# Mutating a helical minibinder against a rubrerythrin-domain protein

The target was a rubrerythrin diiron-binding domain-containing protein from Spirochaetota, possibly just one domain of it: MSKYNFDDILLFAVNIEKNGENFYRNFANKFKDETINALFVFLADQEVEHSRYFSELLQSVQTFDTDNGNYNDEYFAYLRAFVDNAIFNQNKNNEISNSINSIVDVLDFALQMESDSITFYSELKLFMNQKDISKVDIIIDEEKKHFRKLYELKSKYNTK

The starting design was an 82-residue minibinder: DATELIYELIVFYFRLDDADDEEFLADAIEAADEAVRRGEDPGDALAEFFGRNPEAARRALGRLRREYPDVLRRFFRSLREQ

Predicted structure:
Amino acid sequence: MSKYNFDDILLFAVNIEKNGENFYRNFANKFKDETINALFVFLADQEVEHSRYFSELLQSVQTFDTDNGNYNDEYFAYLRAFVDNAIFNQNKNNEISNSINSIVDVLDFALQMESDSITFYSELKLFMNQKDISKVDIIIDEEKKHFRKLYELKSKYNTK
Amino acid sequence: DATELIYELIVFYFRLDDADDEEFLADAIEAADEAVRRGEDPGDALAEFFGRNPEAARRALGRLRREYPDVLRRFFRSLREQ
């Protein structure tokens, strides 16, 4: 019984968001920089909102027996590997947090996390009903805006 | 405190989707942060920054008043408490 179902994929989404929140809170006070502190607290709060949505969606799916996909084991293996790699990188960065001295490097980690979320949620839509797709699209659009604005804010630390 | 004030500027920056408003808010964040690094009042620095950029301030704050009035109220409360 190695076949994944939609519940497993929604749990991956919840876990990605919870790990993202932990990353932002762990790094918020790492540097004596008021902007980074405020920014990472804000981003952590956004991850909490997204985790709440996916948890509620997961509860809704568990109440109804829905089958939104007939996908092969290789595709699920890919999604599991993607999630495992994203979580591994987040945990690795948290474990070495005391040795990280570059705000730019931390912002690059944050950009990668936002990119990973966008990628995973885009894959998640392939398993969803049309009404749920529109709700996930709102989150994807928010993550894309976060990525662009975070990237542009990072440029203030790159200026020479 | 200064973190609260800068937090509300971050909220504004992520809420507004106009390039001119985004640049103005990024510069406002930098002005407040620089004041903190100098041991100065970031609220005074923001008031001075808005005064030097009155059309940009009116545009951005006007949009926030129309679209995110509760965020704007928190911002002014934080600014007064500096």
């Amino acid at each position: 019984m190695s076949k994944y179902n939609f519940d497993d994929i929604l749990l991956f989404a919840v876990n990605i968001e919870k790990n993202g929140e932990n990353f932002y809170r762990n790094f918020a006070n790492k540097f004596k920089d008021e902007t980074i502190n405020a920014l990472f607290v804000f981003l952590a709060d956004q991850e909490v909102e997204h985790s709440r949505y996916f948890s509620e969606l997961l509860q809704s799916v568990q109440t109804f027996d829905t089958d939104n996909g007939n996908y092969n084991d290789e595709y699920f293996a890919y999604l599991r590997a993607f999630v495992d790699n994203a979580i591994f990188n987040q945990n690795k960065n948290n474990e070495i947090s005391n040795s990280i001295n570059s705000i730019v490097d931390v912002l690059d980690f944050a950009l990668q996390m936002e990119s990973d979320s966008i990628t995973f949620y885009s894959e998640l839509k392939l398993f969803m009903n049309q009404k749920d797709i529109s709700k996930v699209d709102i989150i994807i659009d928010e993550e894309k805006k976060h990525f662009r604005k975070l990237y542009e804010l990072k440029s203030k630390y790159n200026t020479k | 405190d200064a973190t609260e004030l800068i937090y509300e500027l971050i909220v504004f920056y992520f809420r507004l989707d106009d390039a001119d408003d985004e640049e103005f808010l990024a510069d406002a964040i930098e002005a407040a942060d620089e004041a903190v690094r100098r041991g100065e009042d970031p609220g005074d620095a923001l008031a001075e920054f808005f005064g030097r950029n009155p059309e940009a301030a009116r545009r951005a704050l006007g949009r926030l008043r129309r679209e995110y009035p509760d965020v704007l109220r928190r911002f002014f409360r934080s600014l007064r408490e500096q």

The site spanned two mostly helical stretches of the target. One, from D33 to D45, offered hydrophobic A38, L39, V41 and F42 between acidic residues. The other, from K145 to Y157, was rich in positive charge. All structures and outcomes here were computed, and none was checked by experiment. Each trial mutated the parent, meaning the best design up to that point.

## Helix 1, the loop and helix 2

Trial 1 changed T to A at position 3, where the threonine in binder helix 1 had hydrogen-bonded to target E34. The variant ranked far lower and had no reliable pose. Alanine lacks the hydroxyl for that bond, though this did not establish the cause.

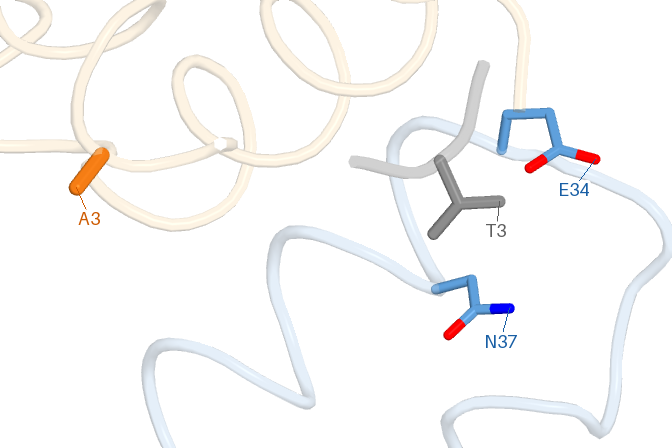
T to A at position 3, overlaid on the parent's pose near target E34 and N37, with the old side chain gray, the new one orange and target residues blue. Here and below, any dashes link polar atoms that lie close in one sampled model; the description keeps to bonds found in a majority of the models.

Trial 2 combined L to V at position 16, E to L at 22 and D to K at 33. The L16 backbone had hydrogen-bonded to target K149, E22 had formed salt bridges with target R148 and K149, and binder D33 had sat near the target's own D33. Binding was predicted to weaken sharply, and the binder's placement became uncertain. Losing the salt bridges may have outweighed any relief of repulsion.

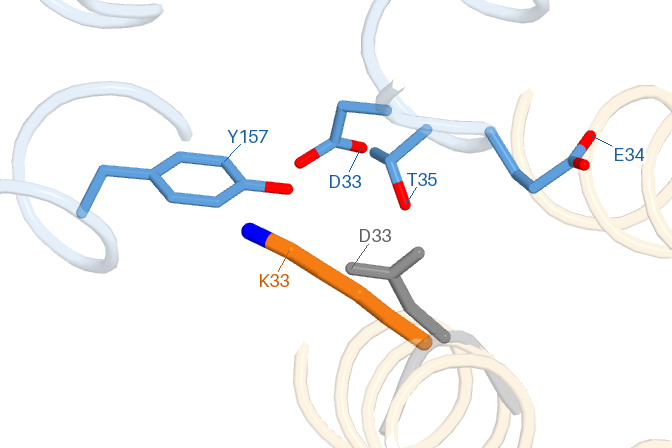
D to K at position 33, with target D33, E34, T35 and Y157.

Trial 3 made Y to Q at position 7, E to I at 22 and I to Q at 29. Y7 had lain against target A38, V41 and F42 and hydrogen-bonded to D45. E22 had held its salt bridges, and I29 had touched target T35. These mutations were predicted to destabilize the complex severely, leaving no dependable pose. Hydrophobic surface and charge pairing were removed together, so either could have mattered.

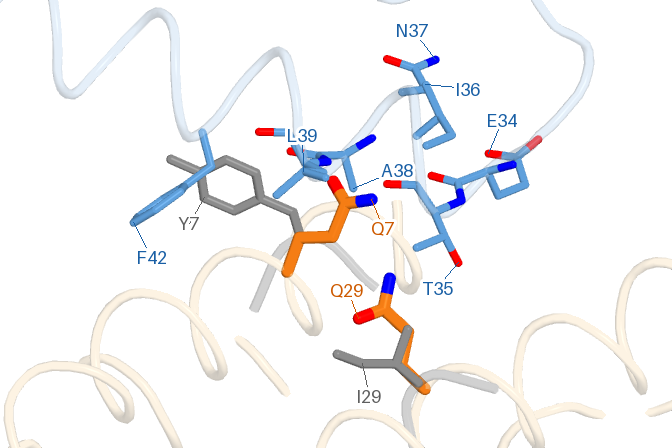
Y to Q at position 7 and I to Q at 29, overlaid on the parent's pose near target T35, A38 and F42.

## The interface margin and helix 4

Trial 4 tried E to V at position 30, a helix 2 residue that had only grazed target K156. It ranked far below the parent, without a trustworthy pose. So faint a contact did not explain the drop.

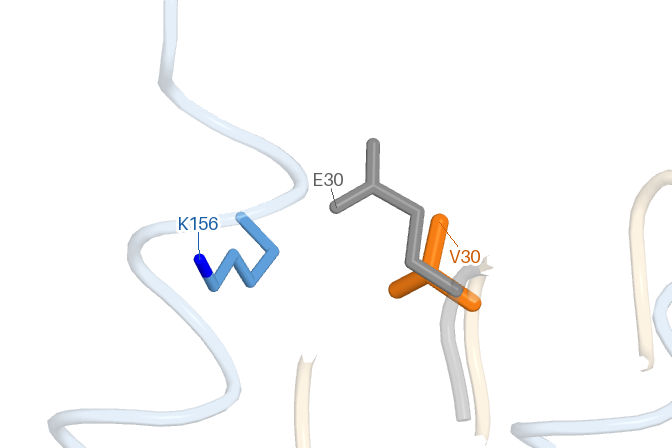
E to V at position 30, overlaid on the parent's pose beside target K156.

Trial 5 changed R to S at position 59 in helix 4, which had no consistent contact with the target. Predicted binding was much weaker, and no clear pose emerged. The contacts offered no explanation, although an effect on the binder's own fold was possible.

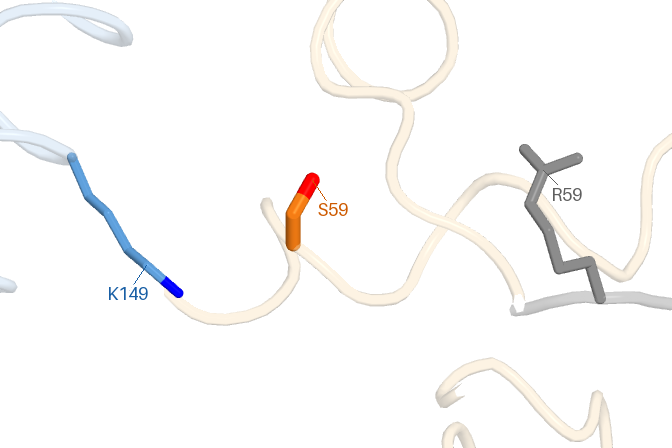
R to S at position 59, overlaid on the parent's pose, with target K149.

Trial 6 combined T to A at position 3, R to L at 15 and E to D at 23. T3 had bonded to target E34, R15 had brushed target F42 and K149, and E23 had made no lasting contact. The variant ranked higher and replaced the starting design as parent.

A3 lightly touched target E34 and A38, while L15 and D23 made no persistent contact. Since A3 alone had fared badly, the gain probably involved one or both of the others. Removing an arginine near target K149 may have eased repulsion, but that was not isolated.

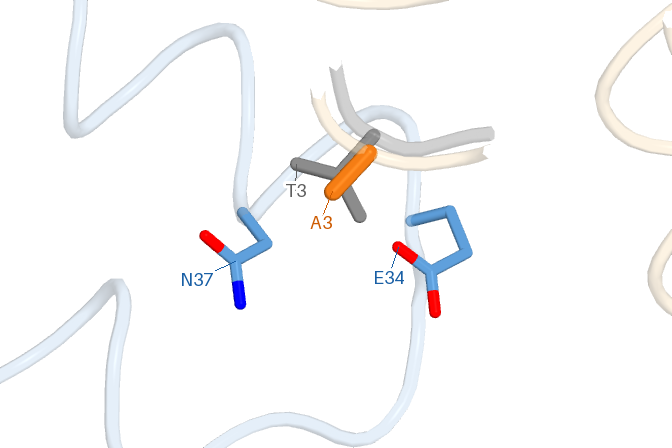
T to A at position 3, with target E34 and N37.

## The F42 patch and the K156 edge

Trial 7 changed I to L at position 10, which had rested on target A38, L39 and F42. The complex was predicted to be much less stable, with no reliable pose. Leucine is similarly hydrophobic but branches differently, which this parent may have accommodated poorly.

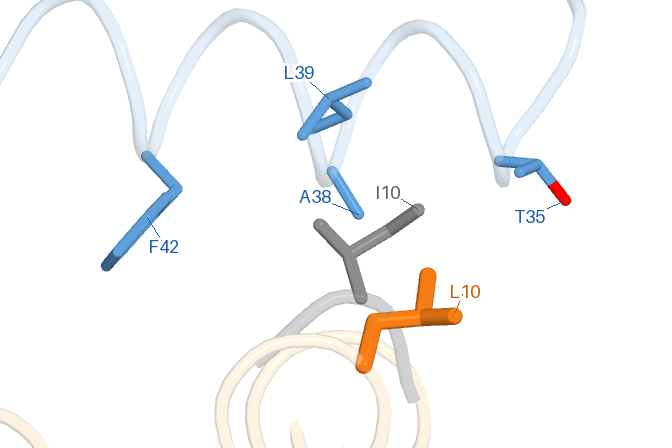
I to L at position 10, with target T35, A38, L39 and F42.

Trial 8 returned to E to V at position 30, where the glutamate now formed a salt bridge with target K160. The mutation was predicted to strengthen binding, and the variant became the parent.

V30 nestled against target K156 and Y157, plausibly because valine suits a lysine's hydrocarbon stem and an aromatic ring. Binder A2 and A3 gained packing on target E34, as did I6 on T35, while F14 lost target L39 and I29 lost T35. The contrast with trial 4 suggested that the benefit depended on the mutations from trial 6.

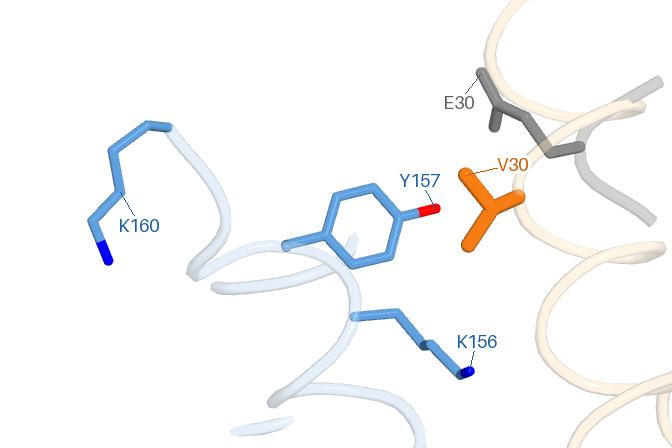
E to V at position 30, with target K156, Y157 and K160.

## The charged rim and the aromatic contacts

Trial 9 made L to K at position 15, E to K at 22 and D to N at 33. L15 had skimmed target K149, and E22 had paired with target R148 and K149 while lying near E152. Binder D33, though close to target D33, had hydrogen-bonded to T35 and Y157. The variant ranked far lower, and its pose was uncertain. The new lysines may have been repelled by the basic patch.

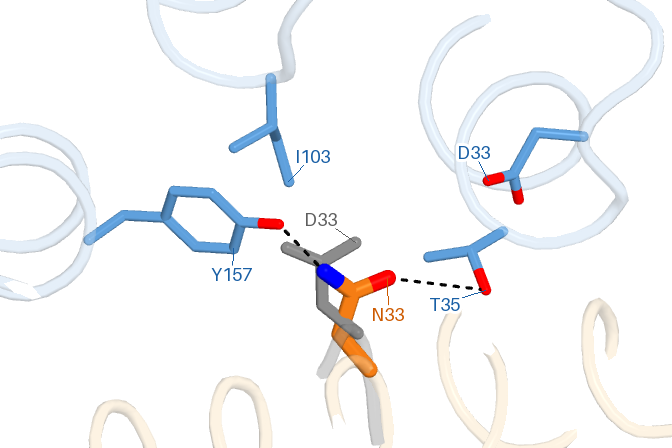
D to N at position 33, with target D33, T35, I103 and Y157.

Trial 10 combined A to N at position 2, Y to E at 7 and D to Q at 17. A2 had touched target E34, Y7 had covered target V41 and F42 and bonded to D45, and D17 had formed salt bridges with target K145 and K149. Predicted binding weakened greatly, with no dependable pose. An acid near target D45 and the lost loop charge were both plausible causes.

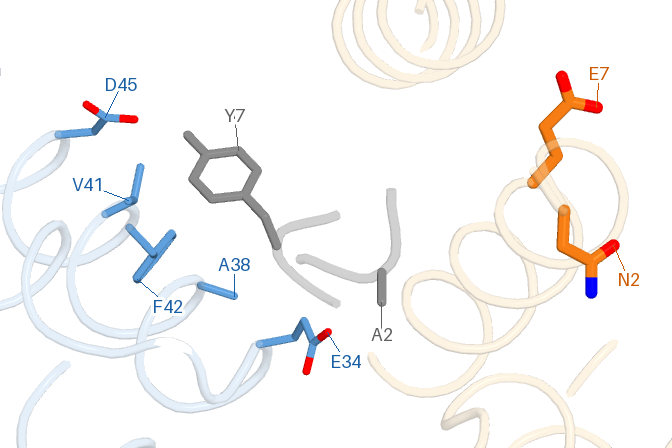
Y to E at position 7 and A to N at 2, overlaid on the parent's pose near target E34, V41, F42 and D45.

Trial 11 changed F to L at position 14, E to I at 22 and D to E at 27. F14 had packed against target F42, H146, K149 and L150. E22 had paired with target R148 and K149, and D27 with K156. Together, the mutations were predicted to destabilize the complex substantially.

L14 kept target F42 and K149 but lost H146 and L150. I22 merely leaned on K149, E27 retained the K156 salt bridge, and binder Y13 lost a backbone hydrogen bond to K149. Reduced burial and lost charge pairing probably contributed.

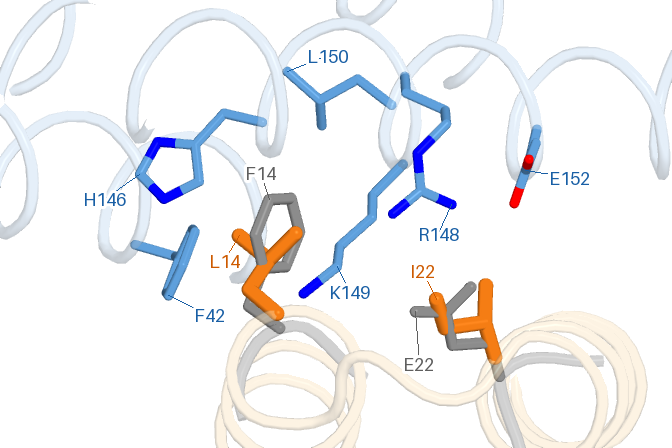
F to L at position 14 and E to I at 22, with target F42, H146, R148, K149 and L150.

## Helix 1 and the flanking residues

Trial 12 revisited I to L at position 10, which still contacted target A38, L39 and F42. It ranked about level with the parent and was not kept. L10 held L39 and F42 but lost A38, and binder I6 lost target E34. The V30 parent seemed more tolerant than its predecessor.

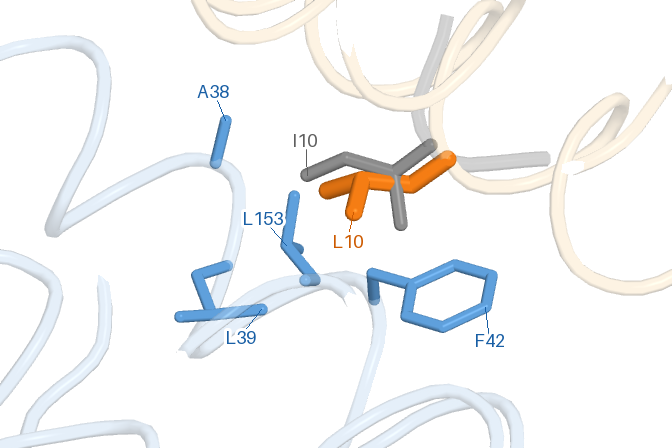
I to L at position 10, with target A38, L39, F42 and L153.

Trial 13 changed V to K at position 11, another contact with target F42. Predicted binding was essentially unchanged, so the parent stayed. K11 still lay against F42, presumably through its hydrocarbon stem.

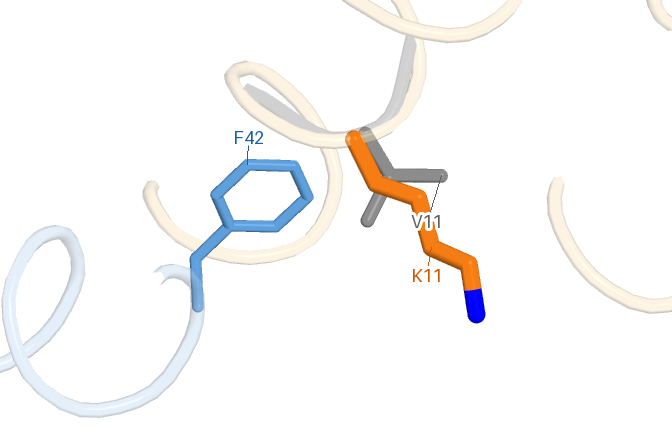
V to K at position 11, beside target F42.

Trial 14 made D to W at position 17, E to D at 22 and V to N at 36. D17 had paired with target K145 and K149, E22 with R148 and K149, and V36 had touched target E34. The variant ranked far lower and could not be placed reliably. Tryptophan removed a charge and aspartate shortened the reach of another, either of which might have disrupted pairing.

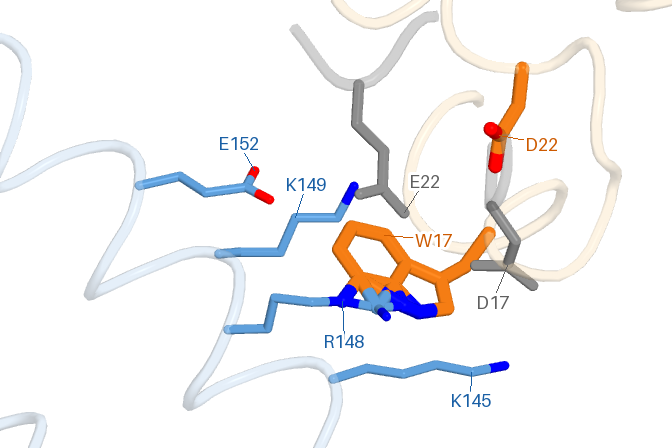
D to W at position 17 and E to D at 22, with target K145, R148, K149 and E152.

Trial 15 changed D to S at position 1, which had no regular target contact. Predicted stability hardly moved, and the parent was retained. S1 grazed target E34 while binder I6 and V36 lost their packing there, suggesting that this edge had some slack.

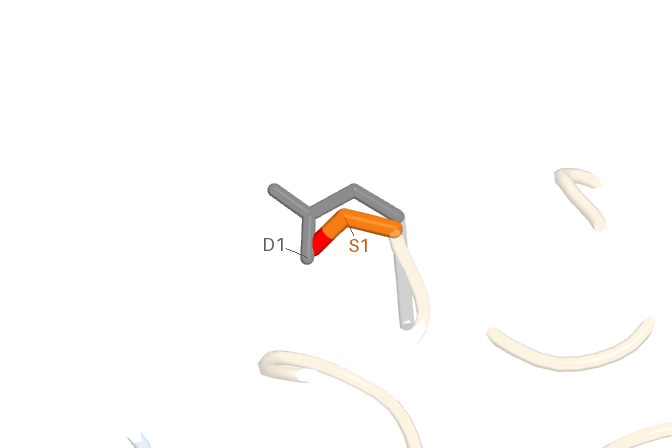
D to S at position 1, with no target residue close enough to draw.

## The whole interface

The best design came from trial 8 and carried A3, L15, D23 and V30. It ranked far higher than the start, with a confidently predicted interface: DAAELIYELIVFYFLLDDADDEDFLADAIVAADEAVRRGEDPGDALAEFFGRNPEAARRALGRLRREYPDVLRRFFRSLREQ

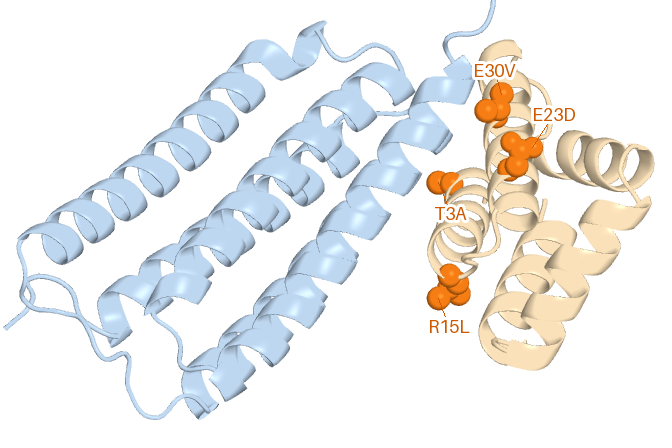
The final complex, with the target pale blue, the binder pale orange and the mutated side chains as orange spheres.

The predictions favored a hydrophobic helix 1 face over target A38, L39, V41 and F42, built from binder I6, Y7, I10, V11 and F14. Y7 also bonded to target D45, while Y13 and F14 lay against target K149. On the final parent, position 10 tolerated leucine and position 11 lysine.

They also favored acids opposite the basic stretch: binder D17 facing K145 and K149, E22 facing R148 and K149, and D23 and D27 facing K156. Valine at binder position 30 suited target K156 and Y157, but only once A3, L15 and D23 were present.

The changes to avoid, by these predictions, were replacing the aromatics at binder positions 7 and 14 or the acids at 17 and 22. Every such variant ranked far lower, although each carried other mutations that could have shared the blame.